Q: A lysine of the toluene tolerance protein from Hyphomicrobiales meets acidic side chains of this nanobody. What else does the target's surface offer?

Target: MRTWFNRSCLPAKAWAGMALAALVALSLVKAPADARPSSGKPADPAVAFMEQVARDLLAGARTQSPILLSNAVKRYGDVNYIGSYSLGTYRAKLSQADRPIYLNGMVRFIGRYAATQVPKYPVVKYELMSPSIQGGSGIMVDSKITLRDGSQYDVRWLLVKVGNTYRVRDAMVYGFWVTPFLKQLFETYIGEQGGDVKALVVVLNR

Starting nanobody: QVQLVESGGGLVQVGGSLRLSCVVSGSVFDFYSMGWYRQAPGKRREMVADINVFGITDYAGSVKGRFTISRDNAKKTSYLQMNNVKPEDTGVYYCRLESEKDYWGQGTQVTVSS

A: All structures and binding outcomes here are computed predictions, not measurements. Numbering runs sequentially along each chain, without an antibody scheme. That lysine, K120, forms salt bridges with binder D50 and E98. Binder F31 in CDR1 sits among target F109, L185, F186, Y189, L200, V203 and L204, while binder F54 in CDR2 rests against target L20, F181 and L185.

Q: What does the first step, I56G/Y59I in the binder's CDR2, do?

A: It is computed to be strongly favorable and becomes the current lead. I56 grazes target K13, A14 and W15, and glycine still brushes K13 and A14. Position 59 makes no lasting contact either way. Binder S33 gains a hydrogen bond to target Y113, perhaps because the loops settle differently, but neither substitution can be credited alone.

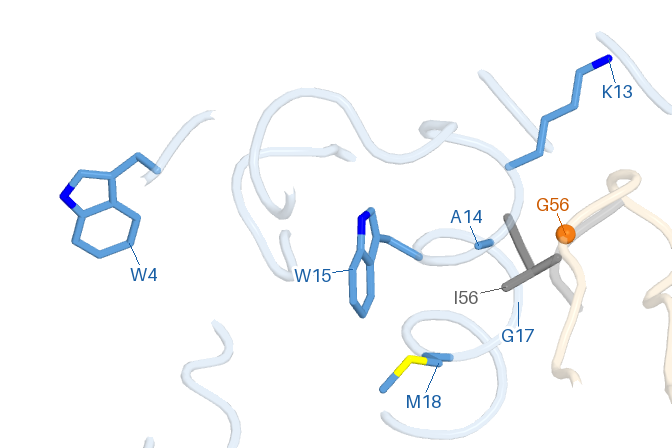
I56G is shown near target K13, A14 and W15, with the old side chain gray, the new residue orange and the target blue. Here and below, any dashes link polar atoms that lie close in one sampled model; a bond that most other predictions lack is treated as absent in the text.

Q: And F31L/F54L on that background?

A: The pair is predicted to destabilize the complex greatly. In the current lead, F31 fills its hydrophobic pocket and F54 lies against target A16, G17, F181 and L185. Leucines may be too small to replace these rings, though the variant has no reliable placement to show it.

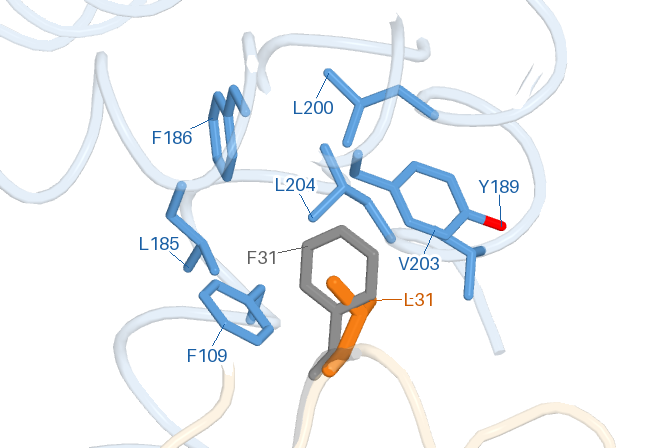
F31L is shown among target F109, F186, Y189 and neighboring residues.

Q: What about S33L/V53L, spanning CDR1 and CDR2?

A: This is computed to be highly unfavorable, and the nanobody docks differently. S33 hydrogen-bonds to target Y113 and Q117, whereas leucine, lacking a hydroxyl, finds no steady partner. Position 53 leaves target Y113 and L185 and only skims F181 and Q184.

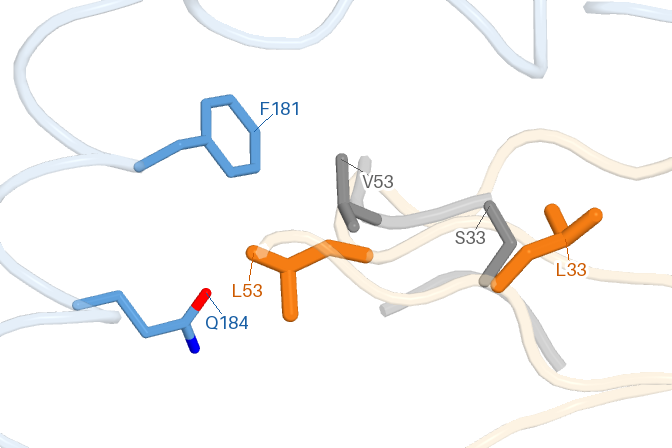
V53L and S33L are shown with target F181 and Q184, the old binder overlaid on the new pose.

Q: How does F31L/E100K fare?

A: A large destabilization is predicted. The pocket loses its ring, and CDR3 residue E100, which touches target P66, reverses charge. With no dependable pose, the effects cannot be separated.

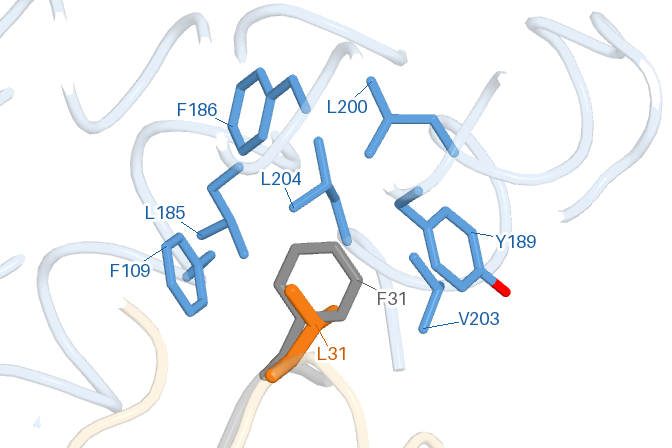
F31L is overlaid on the earlier pose beside target F109, L185 and F186.

Q: And the smaller side chains of S33A/E100S?

A: They are computed to be very unfavorable, leaving the binding mode uncertain. Alanine cannot make serine's hydrogen bonds to target Y113 and Q117, and S100 may be too short to reach target P66.

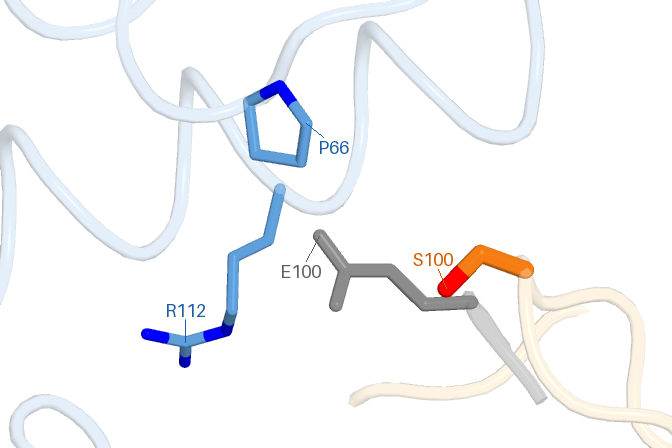
E100S is overlaid on the earlier pose near target P66 and R112.

Q: What happens with F54Y/E100D?

A: This step is predicted to destabilize the complex severely. The nanobody shifts: Y54 abandons the patch around target F181, lies against Y81 and Y85 and hydrogen-bonds to D170. Binder D100 trades target P66 for packing and a backbone hydrogen bond with Y174. The added hydroxyl may suit the original nonpolar patch poorly.

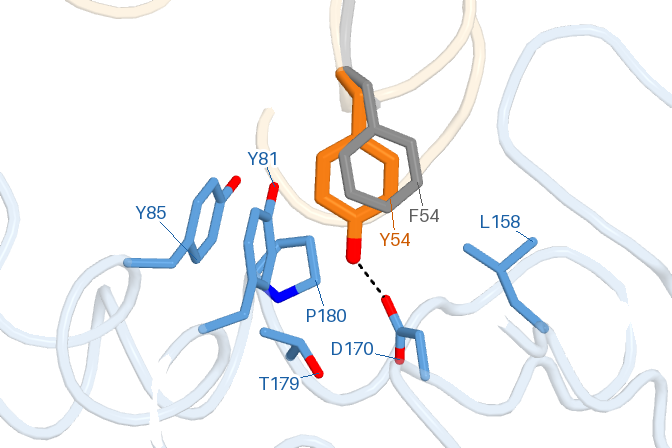
F54Y is shown with target Y81, Y85 and D170, the old binder overlaid on the new pose.

Q: What of F54M/G56W, both in CDR2?

A: It is computed to be unfavorable. Of the phenylalanine's target partners, methionine keeps only F181. W56 leans on target W15 and framework K76 gains a salt bridge to target E192, while binder E100 loses target P66. The new contacts apparently do not repay the lost packing.

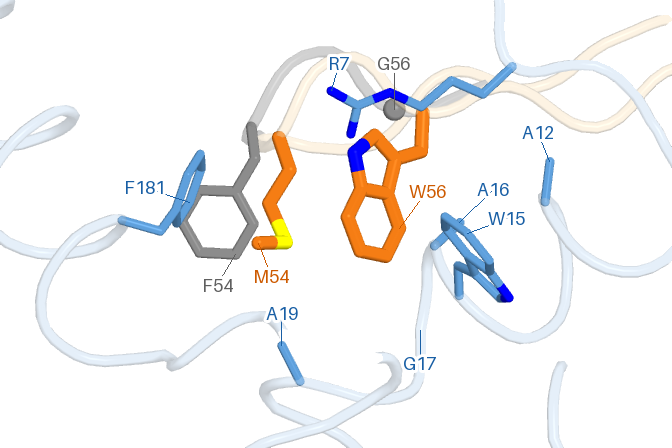
F54M and G56W are shown with target W15, A16, G17 and F181.

Q: And F31S/F54M?

A: Strong destabilization is predicted, with no trustworthy pose. A small polar serine would probably leave the pocket around target F109 and F186 unfilled, while the ring facing target F181 disappears too.

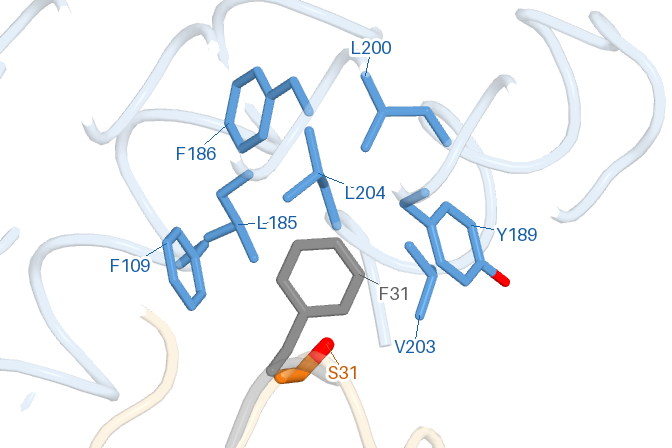
F31S is overlaid on the earlier pose among target F109, F186 and Y189.

Q: How about the larger aromatics of F31Y/D50W?

A: They are computed to be highly unfavorable, and the variant cannot be placed with confidence. Tyrosine would bring a hydroxyl into a largely nonpolar pocket, and tryptophan in CDR2 removes the charge that pairs with target K120.

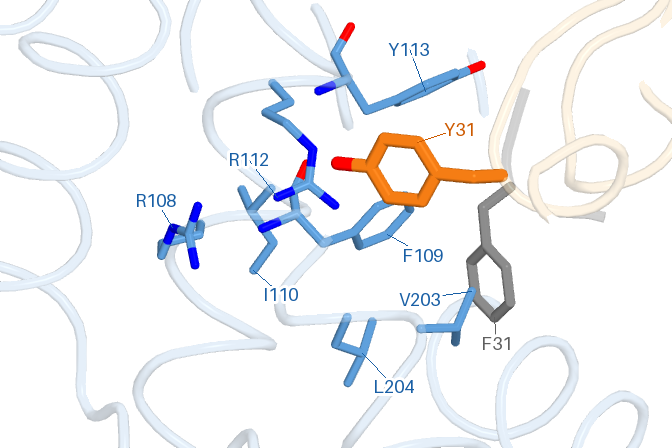
F31Y is overlaid on the earlier pose near target F109, R112, Y113 and V203.

Q: What does D30E/S33N do in CDR1?

A: It is predicted to destabilize the complex greatly. E30 still rests on target Y189 and no longer sits close to the like charge of E192. N33 hydrogen-bonds to and lies against target Y113, but loses serine's bond to Q117. These modest changes do not readily explain so large an effect.

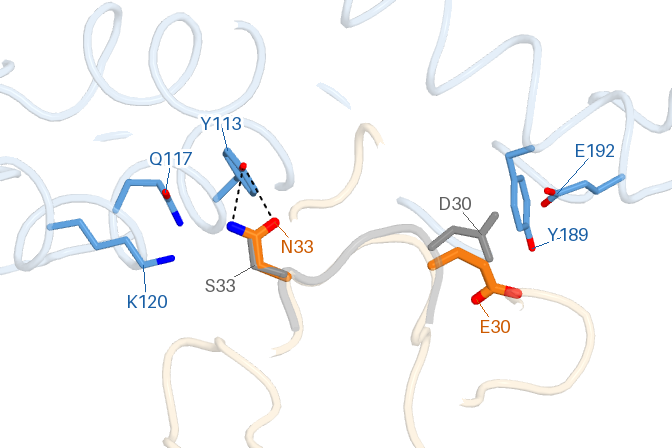
S33N and D30E are shown with target Y113, Q117, Y189 and E192.

Q: And D50G/F54L?

A: The result is computed to be very unfavorable, with no settled binding mode. Glycine gives up the salt bridge to target K120, and leucine offers less surface to the patch around target F181. Either could be responsible.

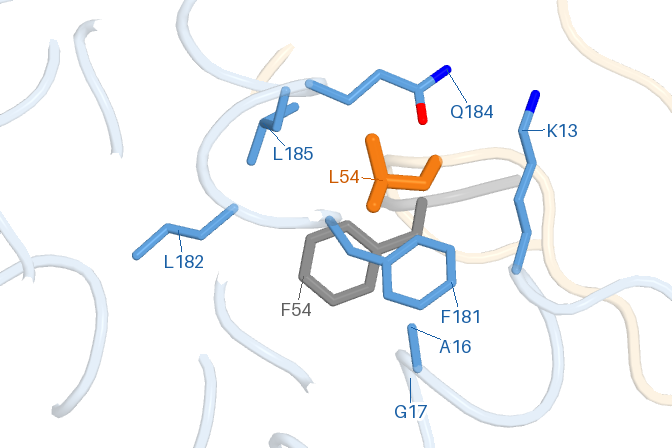
F54L is overlaid on the earlier pose beside target A16, G17, F181 and L185.

Q: What comes of F31G/G56Y?

A: Severe destabilization is predicted, and the pose is unresolved. Glycine leaves nothing to fill the pocket F31 occupies, and a tyrosine at position 56, which only skims target K13 and A14 in the current lead, apparently cannot compensate.

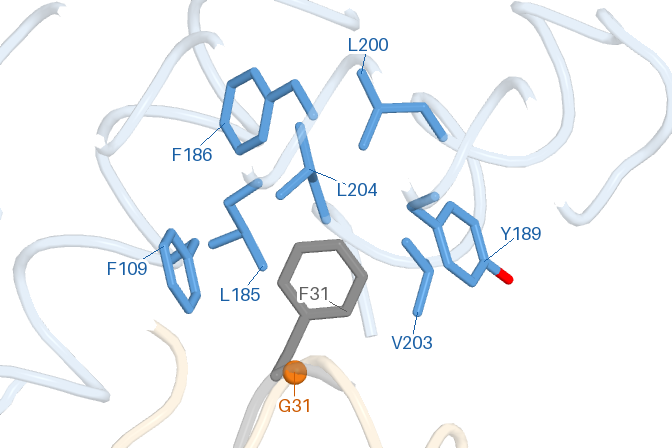
F31G is overlaid on the earlier pose among target F109, F186, L200 and L204.

Q: How do the adjacent substitutions F54L/G55K behave?

A: They are computed to be strongly unfavorable. L54 keeps target F181 and L185 but loses A16 and G17. G55 brushes target K13, whereas lysine makes no steady contact, possibly because the like charges repel. Binder S33 also loses its hydrogen bond to target Y113.

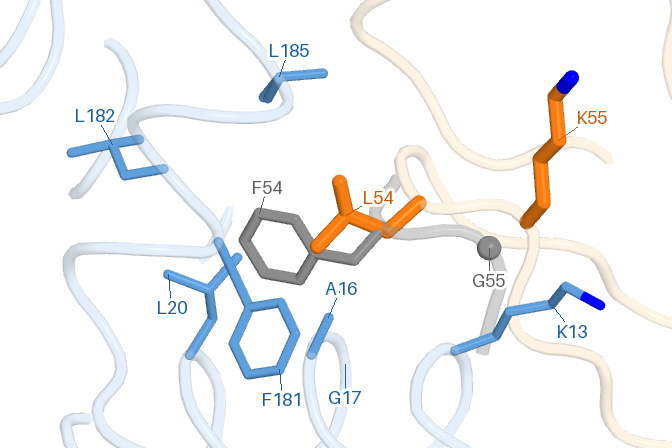
F54L and G55K are shown with target K13, A16, F181 and L185.

Q: And G55Q/S99T, in CDR2 and CDR3?

A: This step is predicted to stabilize the complex and becomes the current lead. As before, position 55 only grazes target K13, and position 99 target T116. The gains lie elsewhere: binder Y32 settles against target T116, and binder K76 pairs with target E192. That suggests an indirect benefit from either substitution or both.

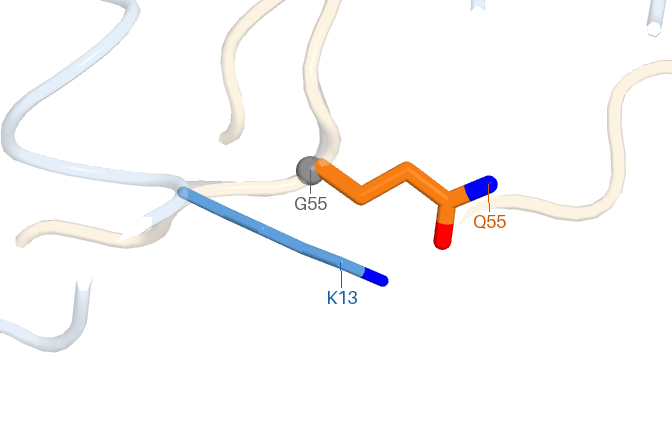
G55Q is shown beside target K13.

Q: From there, what does Y32R/D50W do?

A: It is computed to be highly unfavorable, with no reliable pose. Y32 in CDR1 hydrogen-bonds to target R112 and touches T116, so arginine would put one positive charge beside another. Tryptophan also forfeits the salt bridge to target K120.

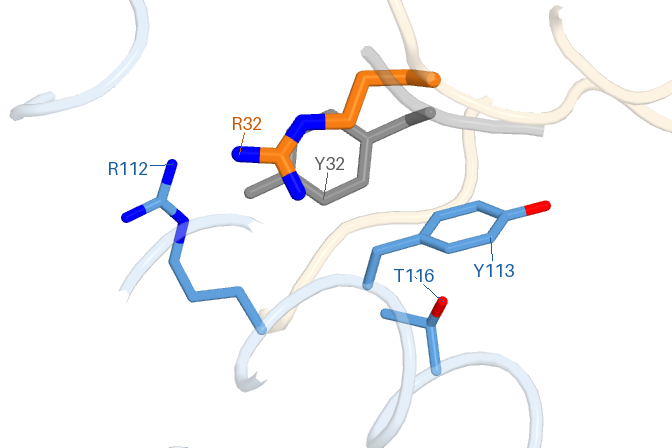
Y32R is overlaid on the earlier pose near target R112, Y113 and T116.

Q: And D30I/D50Y?

A: The pair is predicted to destabilize the complex. I30 removes the like charge near target E192 and extends its packing from Y189 to L185 and T188. Y50 hydrogen-bonds to target Q117 and lies against K120, but the salt bridge is gone, and binder R96 now sits near that lysine. Binder V28 gains target Y189 and V203, yet both it and binder S27 lose target R206, and binder F31 loses target L204. Poorer charge pairing and lost contacts may outweigh the added packing.

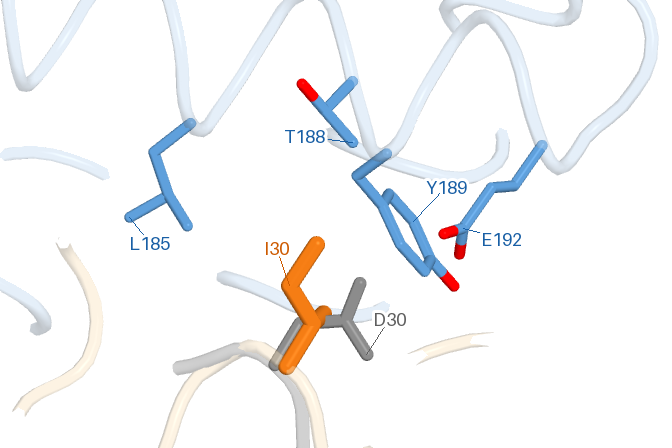
D30I is shown with target L185, T188, Y189 and E192.

Q: Which design comes out best overall?

A: The one carrying G55Q/I56G/Y59I/S99T, which is computed to be far more favorable than the start and has a confidently predicted interface.

Final nanobody: QVQLVESGGGLVQVGGSLRLSCVVSGSVFDFYSMGWYRQAPGKRREMVADINVFQGTDIAGSVKGRFTISRDNAKKTSYLQMNNVKPEDTGVYYCRLETEKDYWGQGTQVTVSS

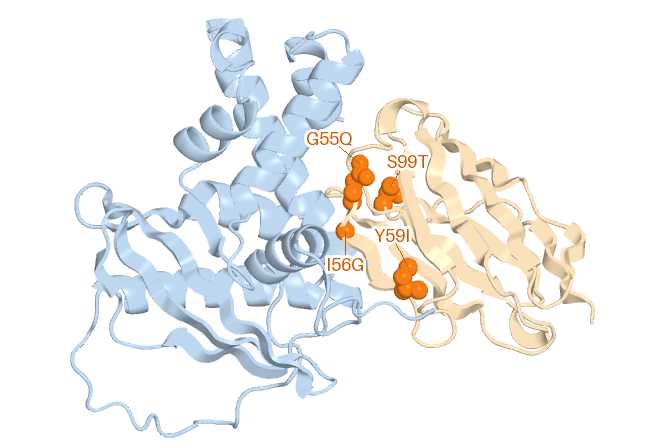
The whole final complex is shown with the target pale blue, the binder pale orange and side chains that differ from the start as orange spheres.

Q: What does this target want from a binder?

A: The predictions favor phenylalanine at binder position 31, in the pocket around target F109, F186 and Y189, and at position 54, against target A16, L20, F181 and L185. Around those anchors they favor a small hydroxyl at 33 for target Y113 and Q117, tyrosine at 32 for target R112 and T116, and acids at 50 and 98 for target K120, although 98 is never varied.

Substitutions always come in pairs, so each preference is an inference. The favorable steps alter residues that touch the target lightly or not at all. The predictions argue against shrinking the phenylalanines or adding hydroxyls to them, replacing binder S33, or trading the charge of binder D50 for bulk.